Side-chain requirements for a minibinder against signal recognition particle 19 kDa protein

A surface rich in arginine and lysine poses a chemical problem: a partner must accommodate flexible, well-hydrated charges while also covering the nonpolar groups between them. The site examined here, on the signal recognition particle 19 kDa protein from Candidatus Thorarchaeota, spread such a mixture across helices and loops.

Target sequence: MKKHDRMLIFWPAYFEKNYTRLQGRKIPSNLAASDVTIDTLEEAAESSGFEYETEHDKRYPRNWSEKRGCIVVTSDEGHKKKRVMLMLAKGVRRVVAARESARLAETTKKEKKKHRK

Starting 72-residue minibinder: SRHEIFRRIGMGLFKPAAYRAAFEAQLERIGETDDIDAYLDAFQLALLQVEEENGDESDYDADEFYEEARRY

Predicted starting complex, target first:
Amino acid sequence: MKKHDRMLIFWPAYFEKNYTRLQGRKIPSNLAASDVTIDTLEEAAESSGFEYETEHDKRYPRNWSEKRGCIVVTSDEGHKKKRVMLMLAKGVRRVVAARESARLAETTKKEKKKHRK
Amino acid sequence: SRHEIFRRIGMGLFKPAAYRAAFEAQLERIGETDDIDAYLDAFQLALLQVEEENGDESDYDADEFYEEARRY
Repeated sequence: MKKHDRMLIFWPAYFEKNYTRLQGRKIPSNLAASDVTIDTLEEAAESSGFEYETEHDKRYPRNWSEKRGCIVVTSDEGHKKKRVMLMLAKGVRRVVAARESARLAETTKKEKKKHRK
Repeated sequence: SRHEIFRRIGMGLFKPAAYRAAFEAQLERIGETDDIDAYLDAFQLALLQVEEENGDESDYDADEFYEEARRY
């Protein structure tokens, strides 16, 4: 039974630090993250405990369509989109930070290999 | 100056003193700039700060600021 479910659509561009507001960013840049993809957004939604579905082939305006896909979050708690967006933004920042840490660790291993003597 | 224009837009949209004070603080933090996104971020950070302090969501929306500010 659907009670008071709200279907809230979120695009990866909303959270992209490198986008201008015209390009689709919806939160302040210091709350955003770099290189946000649909995979990033899915992981953020999952780790935050949101009920969501992904629409992989949808495109937001053609001008910045390189960030394909969106998530549709179901909210029955009465949270407005602004609140859910901030919770997702925190999750996105965590996912991006974790991936960057892993990337830097792998780069360090490759550099140590290059210094064989 | 564009700084004063954008300040006046935000002050006209925000009505309670708490929102206006938060916006003034954000404007002081960013200083004068030609980057409209910085002013949009300042407006949004101010509204989020006061919403968090009050424990409630306002009807204020950064898109309303953007639509007015982009005309200048």

All structures were predicted, and every binding outcome was computed from their interfaces rather than measured. Each mutant was made from, and compared with, the best design so far, termed the incumbent.

The binder mutation D37N, in helix 3, was expected to reduce affinity sharply. The aspartate had rested against target T20 and R21, hydrogen-bonded to the R21 backbone and formed a salt bridge with R25. With asparagine, the binder could not be placed reliably. Because the amide is similar in size, loss of charge was the likely cause.

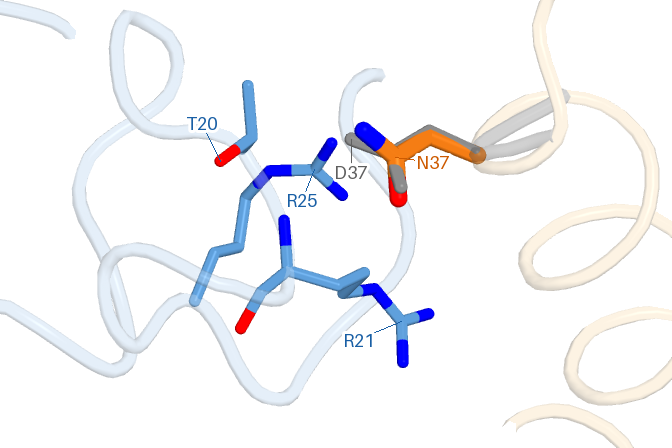
D37N overlaid on the incumbent's pose, with the old side chain in gray, the new one in orange and target T20, R21 and R25 in blue. Throughout, dashed lines are the polar contacts of just the one model drawn; some don't hold up in repeat predictions, and the text doesn't count them.

L47W, also in helix 3, ranked worse. The leucine had only grazed target K82, yet the mutant had no dependable binding mode. The bulky indole may have been hard to accommodate, but the contacts did not explain the result.

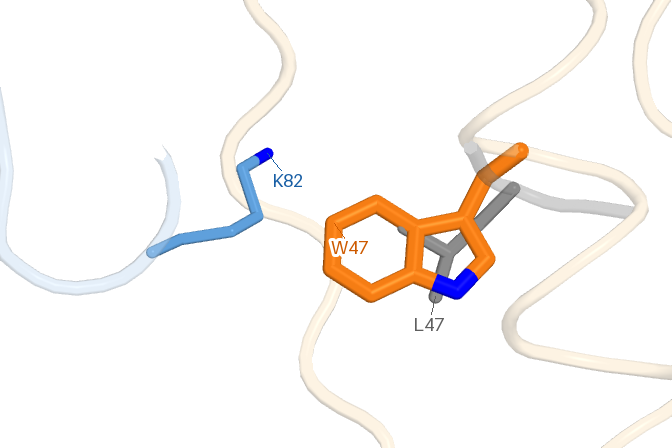
Binder L47W beside target K82.

In the binder loop after helix 3, E57Y brought a predicted loss. The glutamate had lain against target K80 and hydrogen-bonded to the backbone of R83, whereas the mutant's placement was uncertain. A neutral aromatic ring probably suited this basic patch less well than a flexible acid.

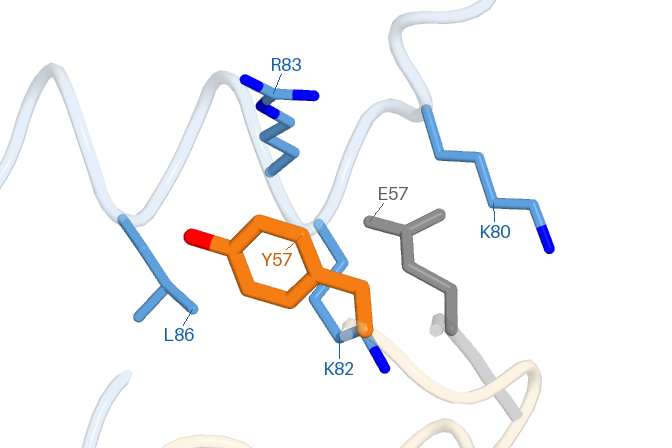
Binder E57Y with target K80, K82, R83 and L86.

The modelled interface deteriorated greatly with L48K. This helix 3 leucine had made a nonpolar contact with target L86, and no convincing complex emerged with lysine. A positive charge was plausibly costly beside a hydrophobic residue on an already basic surface.

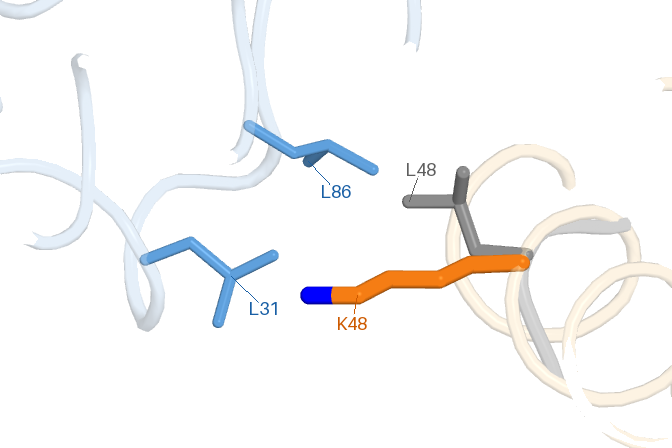
L48K overlaid on the incumbent's pose, near target L31 and L86.

D41I ranked far worse. From helix 3, the aspartate had formed salt bridges with target R21 and R25, touched P28, and hydrogen-bonded to both the backbone and side chain of S29. Isoleucine can supply none of these polar interactions, which probably explained why the mutant lacked a well-defined position on the target.

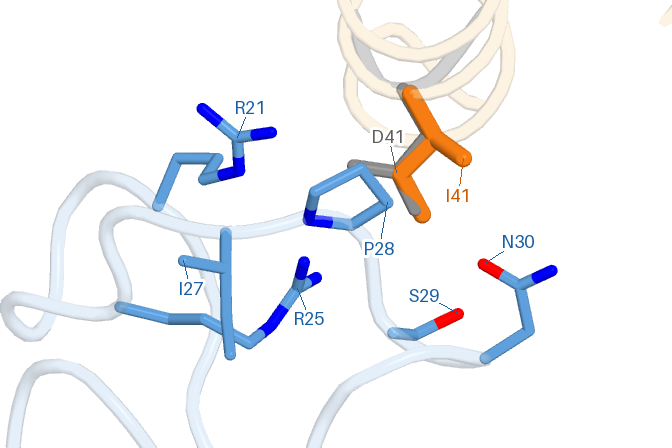
D41I superimposed on the incumbent's pose, with target R21, R25, I27, P28, S29 and N30.

The loop mutation Y60R was expected to hurt binding. The tyrosine had used its backbone to hydrogen-bond with target K82, and the mutant could not be positioned with confidence. Arginine retains those backbone groups, so the cause may have been indirect, such as charge repulsion or an altered loop shape.

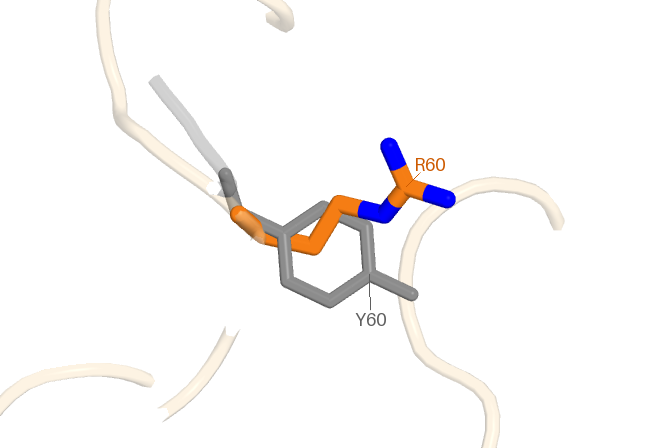
Binder Y60R, with no target residue close enough to be drawn.

A predicted loss followed from L45N in helix 3. Like leucine, asparagine contacted target P28, and it added a hydrogen bond to N30. Elsewhere, binder L48 reached target P28 and binder D63 paired with target R21, but R21 lost its packing against binder D37 and its salt bridge with D41. The new contacts apparently did not compensate for this rearrangement.

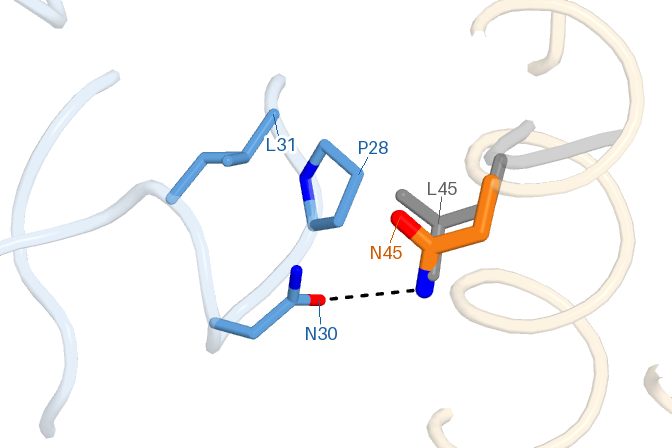
Binder L45N with target P28, N30 and L31.

S58Q was expected to reduce affinity substantially. The backbone of this loop serine had hydrogen-bonded to target K82, and with glutamine the binding geometry became uncertain. A small side chain may have been needed for the loop to present its backbone to the target.

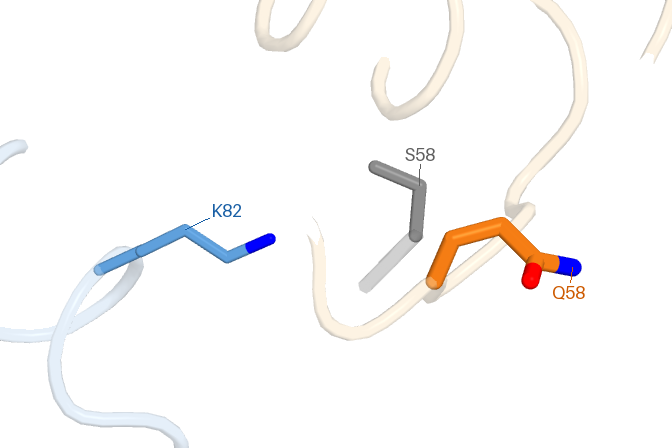
Binder S58Q beside target K82.

Q44E, in helix 3, ranked far below the incumbent. The glutamine had hydrogen-bonded to target R21 and the K26 backbone while lying against P28; glutamate yielded no reliable complex. An amide can donate a hydrogen bond to a backbone carbonyl and a carboxylate cannot, which suggested that donation mattered more here than extra negative charge.

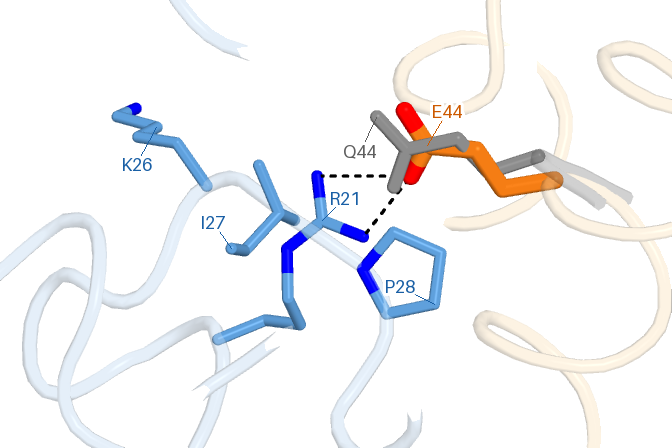
Binder Q44E with target R21, K26, I27 and P28.

With E51D, the modelled interface deteriorated. The shorter acid kept the salt bridge from helix 3 to target K82, and binder E57 gained a hydrogen bond to the target K80 backbone. The contacts therefore did not account for the loss, although reduced reach may have worsened the ion pair's geometry.

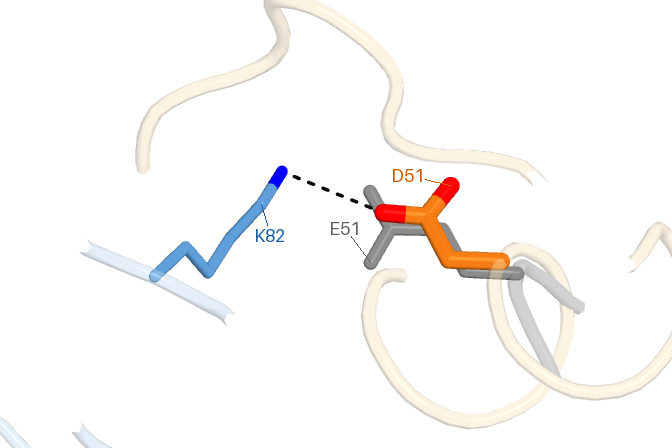
Binder E51D beside target K82.

E51Q, at the same position, produced a large predicted loss. Glutamine preserved the length of glutamate but lacked the charge that had paired with target K82, and the mutant had no trustworthy placement. Together with E51D, this suggested that both charge and length mattered, charge more so.

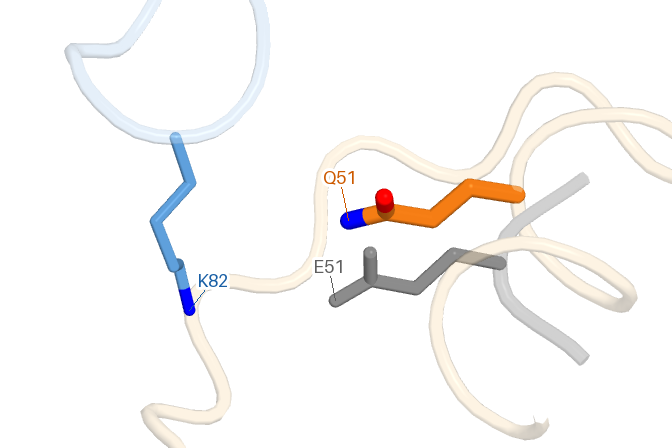
Binder E51Q beside target K82.

In helix 4, D63N was expected to hurt binding severely. The aspartate had made only marginal contact with target K26, yet its amide counterpart left the complex poorly defined. So faint a contact did not explain the effect, though longer-range attraction to the basic site may have contributed.

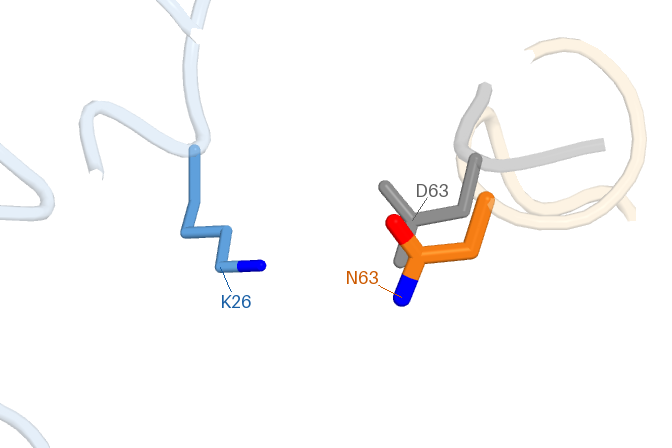
Binder D63N near target K26.

L48I was expected to enhance affinity greatly, and this mutant replaced the starting design as the incumbent. Isoleucine kept the contact with target L86 and also reached P28. Binder E51 gained a salt bridge with target R83, the binder D56 backbone hydrogen-bonded to the same arginine, and binder E57 hydrogen-bonded to target H79. Unlike lysine, the β-branched residue kept the position nonpolar, and its shape may have seated helix 3 and the following loop more snugly.

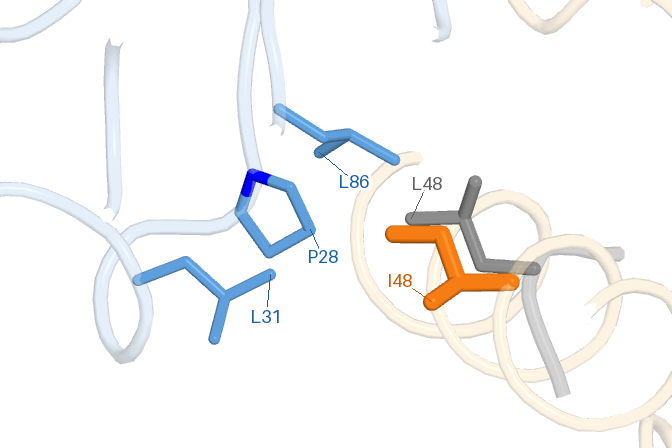
Binder L48I with target P28, L31 and L86.

L40A, added to L48I, ranked better and was carried forward. Alanine maintained the contact that this helix 3 leucine had made with target R21. Binder Q44 now touched target I27, while Y66 in binder helix 4 settled against target R21 and hydrogen-bonded to the L22 backbone. Removing bulk probably allowed these neighbours to approach.

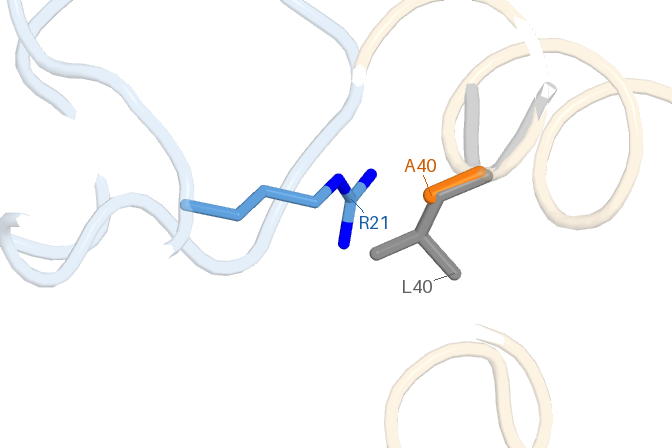
Binder L40A beside target R21.

The loop mutation D56T left predicted affinity essentially unchanged, and the incumbent was retained. In this background, aspartate and threonine alike merely brushed target R83, consistent with a peripheral side chain whose charge contributed little.

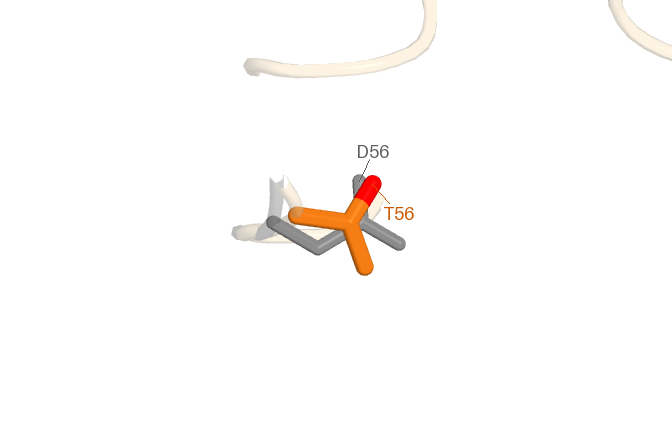
Binder D56T, with no target residue near enough to be shown.

D41T ranked far worse than the L48I+L40A incumbent. Aspartate had still bridged target R21 and R25 and engaged P28 and S29, whereas threonine gave no credible binding arrangement. A small side chain with a hydroxyl was apparently no substitute for the carboxylate.

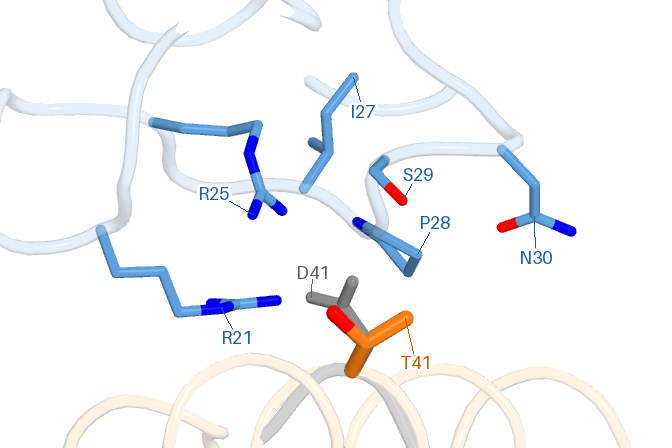
D41T overlaid on the incumbent's pose, with target R21, R25, I27, P28, S29 and N30.

For D41W, the predicted loss was large. Tryptophan removed the acid that had paired with target R21 and R25 and hydrogen-bonded to S29, and the binder's position was left unresolved. Crowding may have contributed, but the similar results with isoleucine and threonine pointed to the missing carboxylate as the common cause.

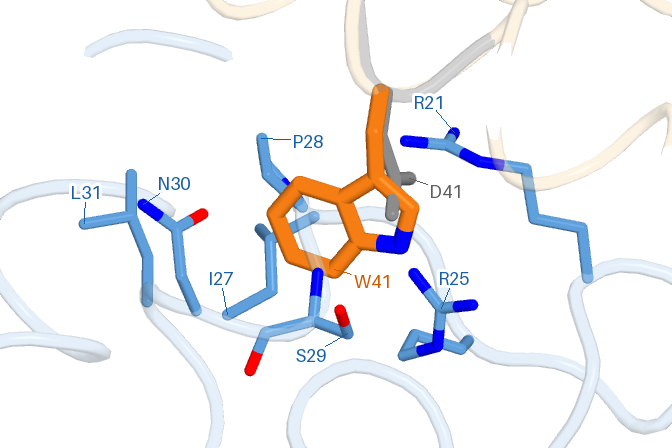
D41W superimposed on the incumbent's pose, with target R21, R25 and I27 through L31.

The best design overall was L48I+L40A, which ranked far better than the start and had a confidently predicted interface. In its model, binder D63 formed a salt bridge with target K26, and binder D59 retained its original pairing with target K80.

Final sequence: SRHEIFRRIGMGLFKPAAYRAAFEAQLERIGETDDIDAYADAFQLALIQVEEENGDESDYDADEFYEEARRY

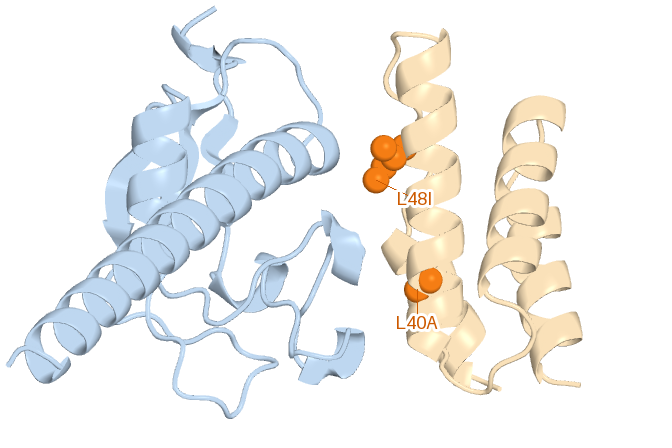
The whole final complex, with the target in pale blue, the binder in pale orange and the changed side chains, A40 and I48, as orange spheres.

Taken together, the predictions favored a binder whose helix 3 placed acids precisely around a compact nonpolar patch. The preferred acids were aspartates at binder positions 37 and 41, facing the target loop and helix around R21 and R25, and glutamate at 51, reaching target K82 and R83. Glutamine at 44 supplied an amide for the target K26 backbone. Leucine at 45 and isoleucine at 48 covered target P28, with the isoleucine extending to L86, while a small alanine at 40 appeared to leave room around target R21. Beyond helix 3, the models favored keeping binder E57, S58 and Y60 along target H79 to R83, and an acid at 63; position 56 tolerated threonine. The changes they disfavored were neutralizing the acids at 37, 41, 51, 57 or 63, shortening the one at 51, adding positive charge at 48 or 60, enlarging 47 or 58, and making 45 polar. Even against this basic site, an extra acid was predicted to hurt when it replaced the hydrogen-bond donor at 44.